# Fitting a nanobody to a phage coil-containing protein

The target, a coil-containing protein from unclassified Caudoviricetes: MSEAKFTRGGWNFNQEIEVDDSMVIVDDNYNVITYLHSGCVFDGSGYFNKMNDEQEANANLIAAAPEMYEMLESLAKAIVHDKNYATAKPVFDLLAKARGESV

The starting nanobody: QVQLVESGGGLAKPGGSLRLSCVATGTSVSRKKAGWYRQAPGKDRELVAEIKRIGSTNYADSVKGRFTISRDDAKNAVYLQMSDLKSEDTAVYYCNIHIYYERDGRVYSDDYWGQGTRVTVSS

Computed backbone of the complex, before any changes:
Amino acid sequence: MSEAKFTRGGWNFNQEIEVDDSMVIVDDNYNVITYLHSGCVFDGSGYFNKMNDEQEANANLIAAAPEMYEMLESLAKAIVHDKNYATAKPVFDLLAKARGESV
Amino acid sequence: QVQLVESGGGLAKPGGSLRLSCVATGTSVSRKKAGWYRQAPGKDRELVAEIKRIGSTNYADSVKGRFTISRDDAKNAVYLQMSDLKSEDTAVYYCNIHIYYERDGRVYSDDYWGQGTRVTVSS
């Protein structure tokens, strides 16, 4: 199985953190994983960036990606240990996709 | 350069009111966490009120129901409306803005402070 090269550890989204007019996802050491776009809202006195519900949901899903990857990998290995190779194959294919590999 | 200039302090009687203002230059107060802190003689600086980037507010228990923080993006200012003043509110009040920035792929933050405005509440 190919080794995953994406940043390991927790990815975090916090809407209080804005850098250069963008929302960000950071790792546990505050290294930037990615910038995210947000909409601007008017609150009666000025404009500020705020994610709508869908944007925030997307950010939270993205931030969960490393944990989801590791859990799926662990489960797929358990399925293979039980010799259920047909059930495990789609999970390994999805993990390969997440690593940027052709399947 | 980020600069914060407080005003509106002074002498008040118990039960009175004052409005503190903090005008920023070199940054926008919109989309920033901002707050008011105070320091009485011989005591540590303590949080009085804060307004978060997304607009929610927090207050010290000692001022809840008496003080209100607000932000005016058009004037680039943060305010503290103080009502029902008490002698224990006597202190120098400082405005604070918390700013996030990126350097070499990592997020840092800094606090910026004004020079302070003195509030004295006495009989």

The site centres on an acidic target loop, Q15 to V19, which all three CDRs touch. CDR1 also reaches the target strand carrying F48 and N49, while CDR3 pairs its backbone with target Y30 and V32.

Structures and outcomes here all come from prediction, not measurement. Numbering is sequential along each chain, without an antibody scheme. Each design swaps binder residues in the baseline, the best design so far.

## Around the acidic loop

S30D+R31I+R53K replaces a serine that grazes target Y47 and two arginines that form salt bridges with target E18. The predicted effect is strongly negative, and no reliable pose emerges. Removing positive charge and adding an acid near an acidic loop may be responsible.

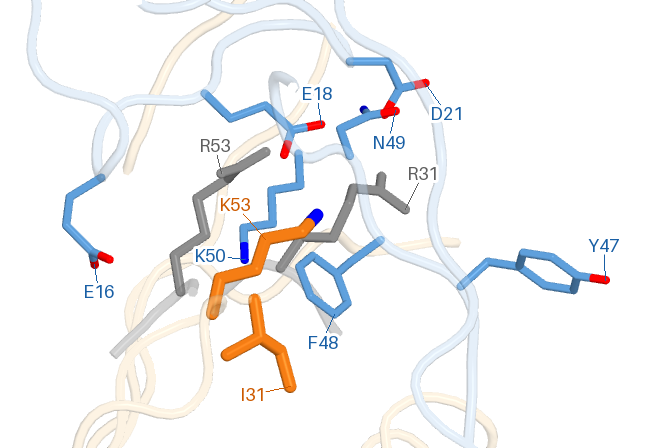
R53K and R31I overlaid on the earlier pose near target E16, E18 and D21, with old side chains gray, new ones orange and target residues blue. Only one of the repeated predictions is pictured each time, with dashes for its possible hydrogen bonds; some don't hold up in repeat predictions, and the text doesn't count them.

R31G+R53N+Y100W changes the same arginines, plus a tyrosine resting on target I17. By the model, this design is more likely to bind, and it becomes the baseline. G31 makes little contact, but N53 hydrogen-bonds to target E18 and the Q15 backbone, and the larger W100 ring spans target I17 and Y30. Binder I51 now meets target F48, and binder K52 forms a salt bridge with target E16. Together, these gains plausibly outweigh the lost arginine contacts.

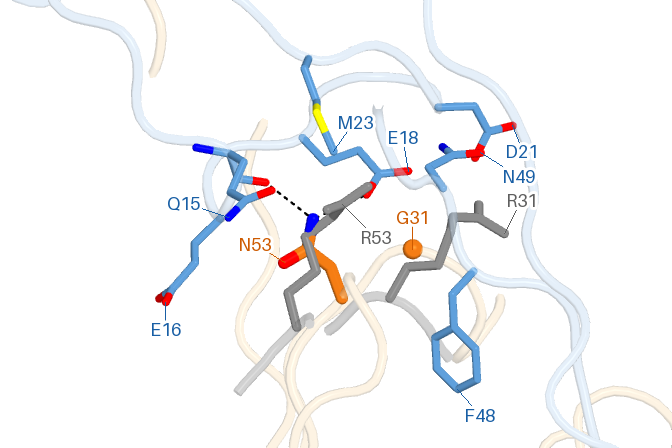
R53N and R31G beside target Q15, E16, E18 and F48.

I51Y+N53L+Y101V alters the isoleucine on target F48, the asparagine bonded to target Q15 and E18, and a tyrosine skimming target V19. The model finds binding much less likely. Y51 has no stable contact, L53 lies against the loop without hydrogen bonds, and binder K52 leaves target E16. Leucine probably suits this polar spot poorly.

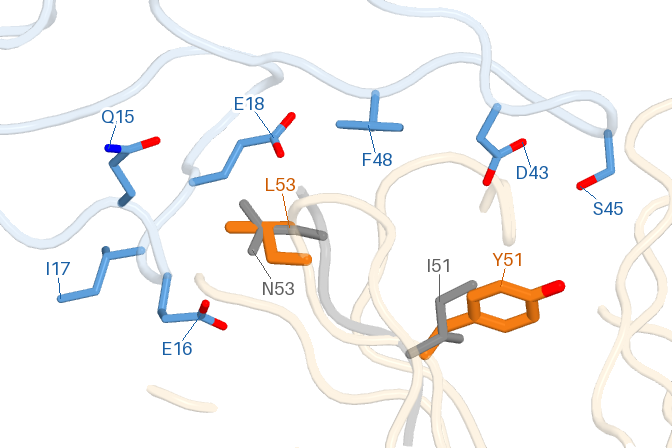
N53L and I51Y with target Q15 to E18 and F48.

## The CDR3 backbone and the CDR2 side chains

Y101V+G105K+V107P changes that tyrosine again, along with the residues whose backbones pair with target V32 and Y30. The predicted effect is sharply negative, with no dependable pose. Proline lacks an amide hydrogen and restricts the backbone, so it could disrupt the pairing.

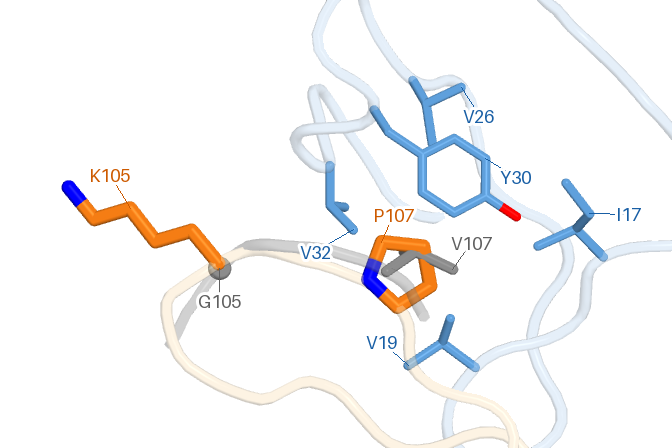
V107P and G105K near target V19, Y30 and V32.

N53R+I54R+W100Y restores the original residues facing target E18 and I17, and replaces an isoleucine lying against target Q15. Binding is less likely, by the model. R53 and R54 form salt bridges with target E18 and E56 respectively, but Y100 misses target Y30, binder I51 leaves target F48, and binder K52 loses its salt bridge. The new charge pairs apparently cannot cover those losses.

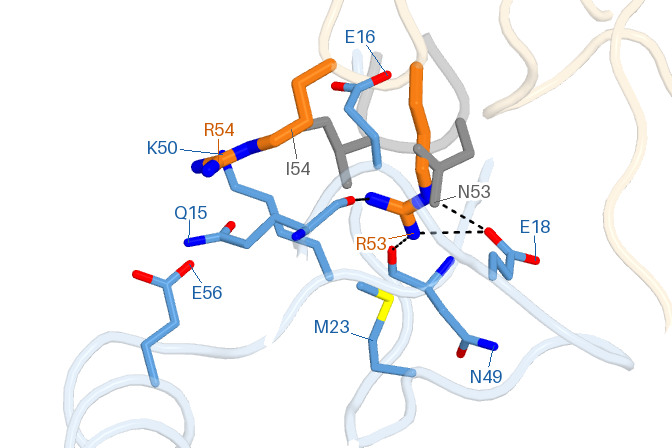
N53R and I54R with target Q15, E18 and E56.

G31L+K52N+G105N replaces a glycine near target E18, the lysine paired with target E16, and the glycine bonded to target V32. The model rates binding far less likely and cannot place the nanobody with confidence. Either the missing charge or the added bulk could contribute.

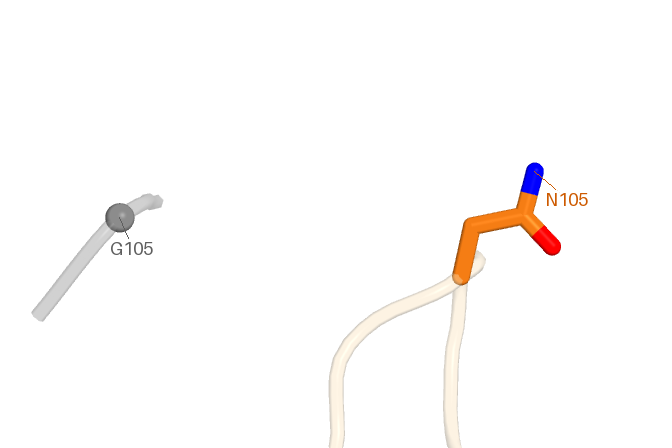
G105N overlaid on the earlier pose.

K52R+I54R+W100Y edits the contacts with target E16, Q15, and I17 and Y30, respectively. Here the predicted effect is negative. R54 again reaches target E56, but R52 touches target E16 without a salt bridge, and Y100 loses target Y30. Keeping a positive charge at 52 does not seem to guarantee the geometry for pairing.

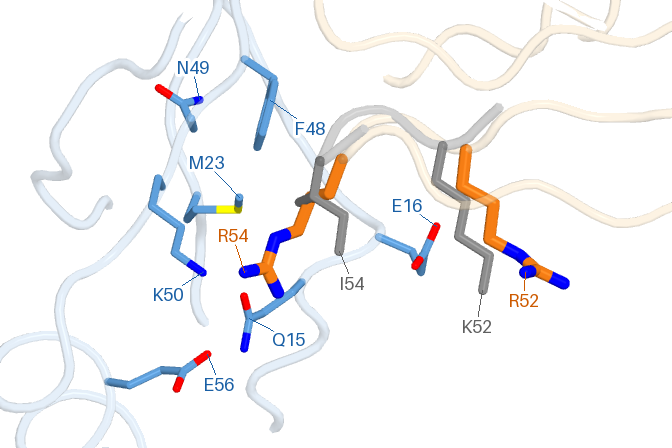
I54R and K52R among target Q15, E16, K50 and E56.

N53F+E102Q+R106S swaps the asparagine at the acidic loop, a glutamate brushing target Y35, and an arginine resting on target Y30. Modelled binding becomes much less likely, and the pose is uncertain. One possible cause is that a phenyl ring cannot make asparagine's hydrogen bonds.

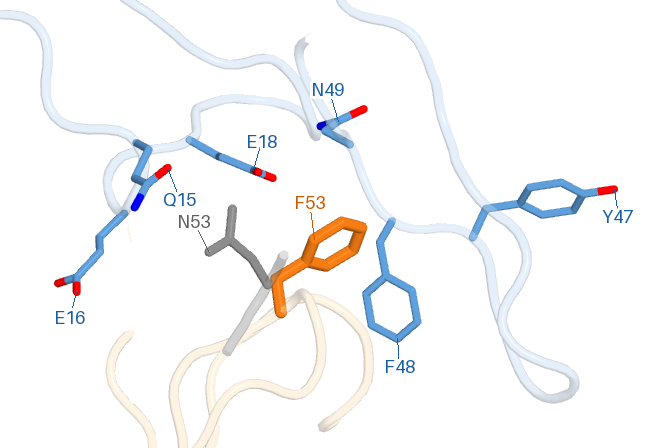
N53F near target Q15, E16, E18 and N49.

## Facing target Q15, E16 and E18

G31F+K52D+I54K changes the neighbours of target E18, E16 and Q15, in that order. The predicted effect is heavily negative, leaving no trustworthy contacts to inspect. Aspartate at 52 would probably repel the glutamate that lysine attracts.

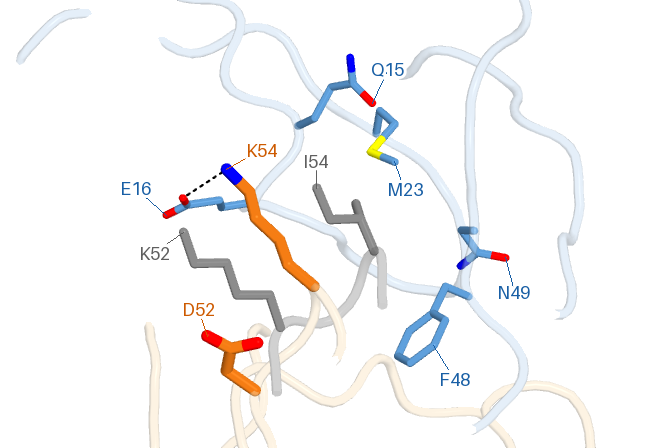
I54K and K52D beside target Q15 and E16.

G31R+S56R+W100Y replaces the glycine near target E18, a serine with no regular partner, and the tryptophan across target I17 and Y30. The predicted effect is about neutral, so the baseline stays. R31 forms a salt bridge with target D21 and R56 with target E16, while Y100 keeps only target I17. Better charge matching may offset the reduced packing.

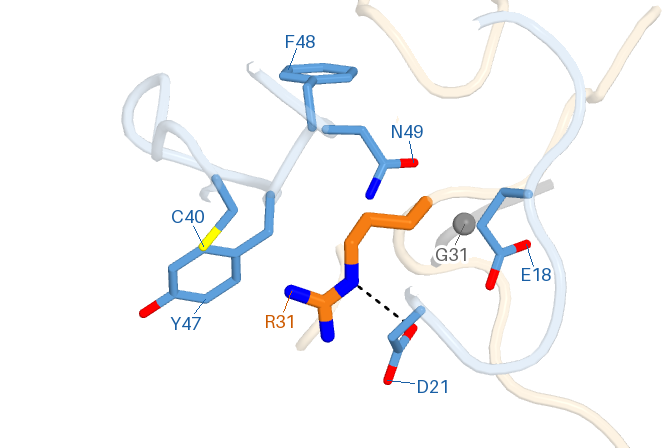
G31R with target D21, Y47, F48 and N49.

N53D+I54V+G55Q rewrites a CDR2 stretch that contacts target Q15, E16 and E18 and grazes F48. This design is far less likely to bind, by the model. CDR2 shifts: D53 meets target F48, V54 target D43, and Q55 target K50, while binder K52 trades target E16 for E18. The new acid may push this stretch off the acidic loop.

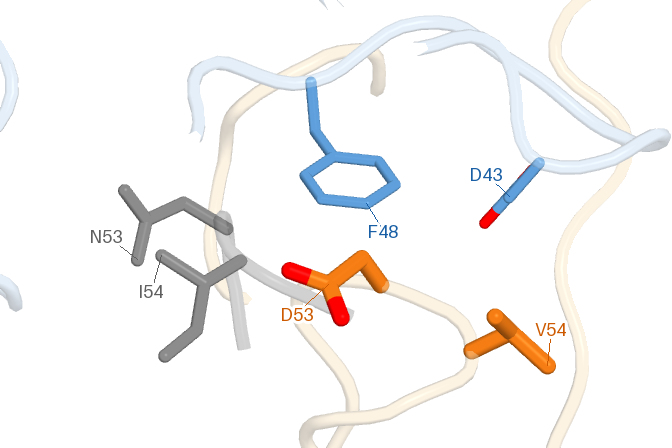
N53D and I54V near target D43 and F48, with the old binder overlaid on the new pose.

N53Y+R106N+V107L changes the asparagine bonded to target E18, the arginine on target Y30, and a valine tucked among target V19, V26 and Y30. A large negative effect is predicted, without a convincing pose. Tyrosine and leucine may fit badly where the smaller residues sit.

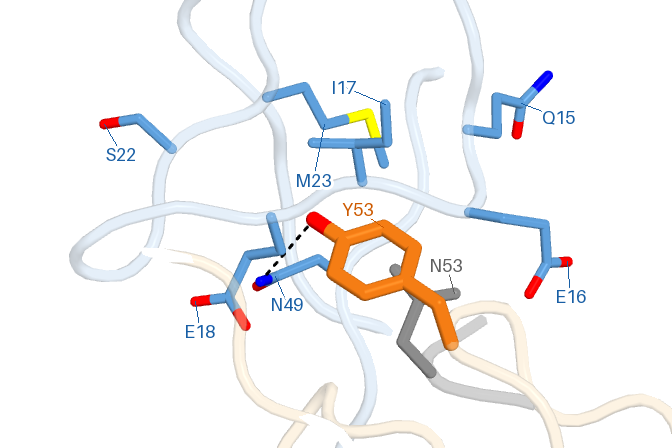
N53Y beside target Q15 to E18 and N49.

## The F48 strand and the Y30 loop

G55P+E102D+G105S replaces residues in light contact with target F48 and Y35, plus the glycine paired with target V32. The predicted effect is positive, making this the new baseline. P55 nestles against target V41, F48 and K50, the shorter D102 hydrogen-bonds to target Y35, and S105 keeps the backbone pairing. Binder N53 also gains a backbone bond with target N49. Proline may both fill space and stiffen CDR2, though no swap is tested alone.

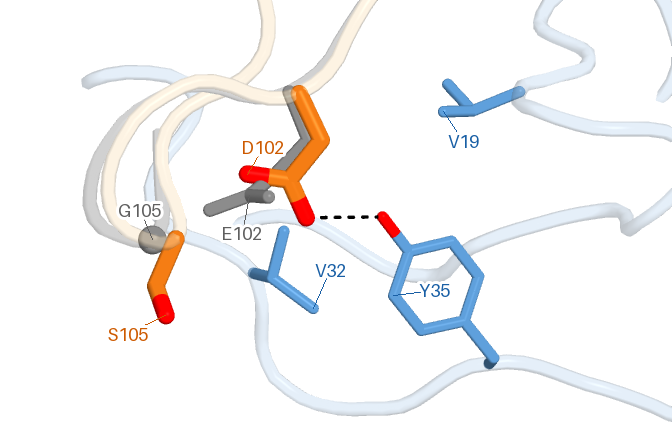
G105S and E102D with target V19, V32 and Y35.

S30W+G31K+V107F enlarges the small residues skimming target Y47 and E18, and the valine among target V19, V26 and Y30. Binding is much less likely in the model, which settles on no clear pose. Crowding is a reasonable guess, especially at 107.

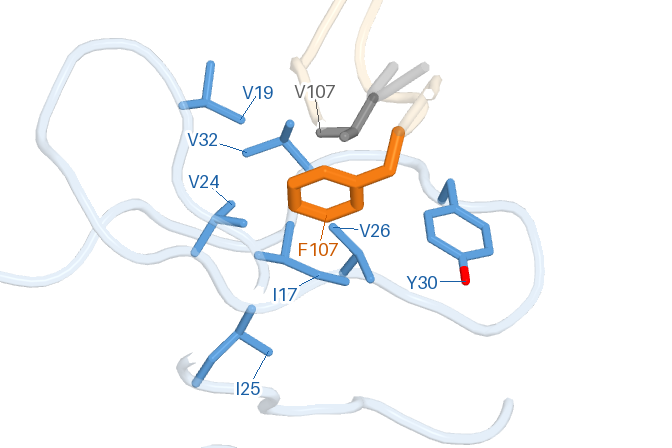
V107F overlaid on the earlier pose near target V19, V26 and Y30.

I51T+S105V+R106H alters the partners of target F48, V32 and Y30. The predicted effect is strongly negative. V105 adds packing with target V32 and H106 with target N31, but T51 loses target F48, binder K52 switches from target E16 to E18, and binder N53 loses its bond to target Q15. Disturbing CDR2 seems to cost more than CDR3 gains.

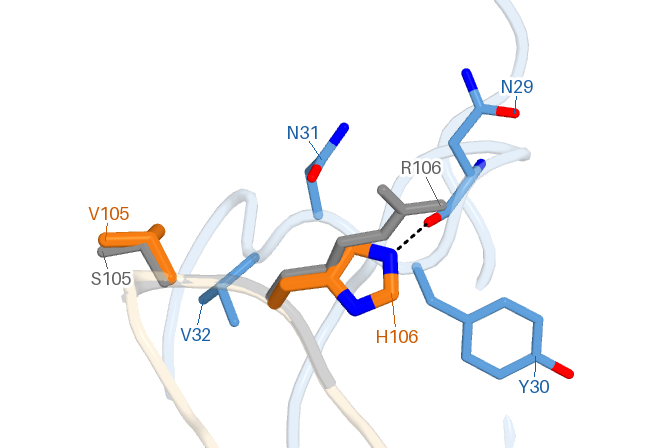
R106H and S105V along target N29 to V32.

P55L+D102G+S105L replaces the proline against target F48, the aspartate bonded to target Y35, and the serine paired with target V32. By the model, binding is far less likely. With no reliable pose, contacts cannot explain why, though losing proline and adding glycine could loosen both loops.

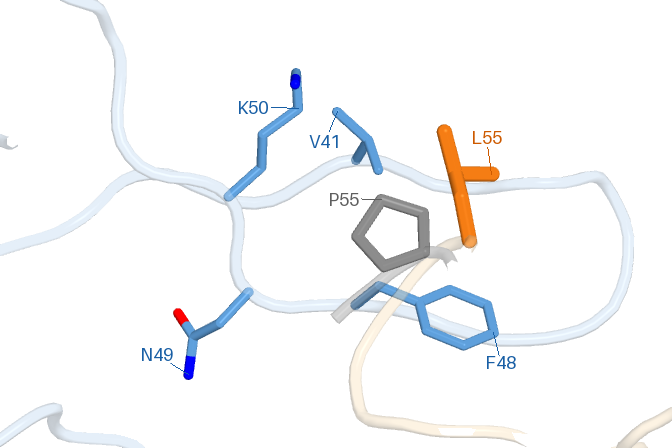
P55L overlaid on the earlier pose near target V41, F48 and K50.

## The whole interface

The best design carries R31G+R53N+G55P+Y100W+E102D+G105S and is predicted to be far more likely to bind than the start, with a confidently modelled interface.

Its sequence: QVQLVESGGGLAKPGGSLRLSCVATGTSVSGKKAGWYRQAPGKDRELVAEIKNIPSTNYADSVKGRFTISRDDAKNAVYLQMSDLKSEDTAVYYCNIHIWYDRDSRVYSDDYWGQGTRVTVSS

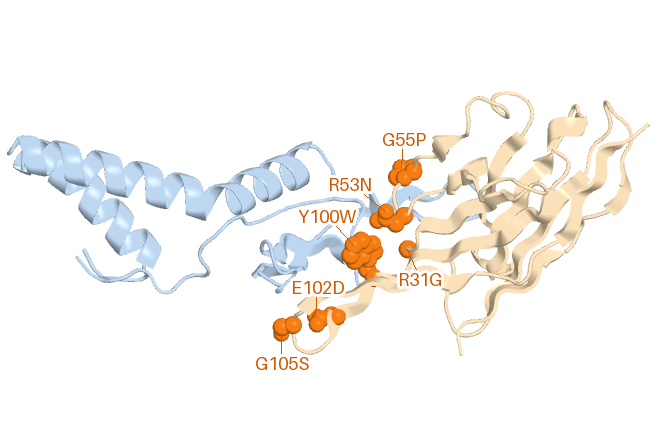
The final complex, with the target pale blue, the binder pale orange and changed side chains as orange spheres.

In CDR2, the predictions favor lysine at 52 for target E16 and a compact, neutral hydrogen-bonder, asparagine, at 53. Nonpolar residues flank them: I54 on target Q15, and I51 and P55 on target F48. Binder framework residues R71 and D73 add bonds to the backbone of target S45 and Y47.

In CDR3, they favor a broad aromatic at 100 across target I17 and Y30, a short acid at 102 for target Y35, and arginine at 106 against target Y30. A small residue at 105 and valine at 107 hold the backbone pairing.

Because swaps come in groups, these preferences are inferences. The predictions argue against acidic or greasy residues at 53, replacing I51, K52 or V107, and bulk at 105. Extra salt bridges bring no predicted gain in designs that also give up the tryptophan at 100.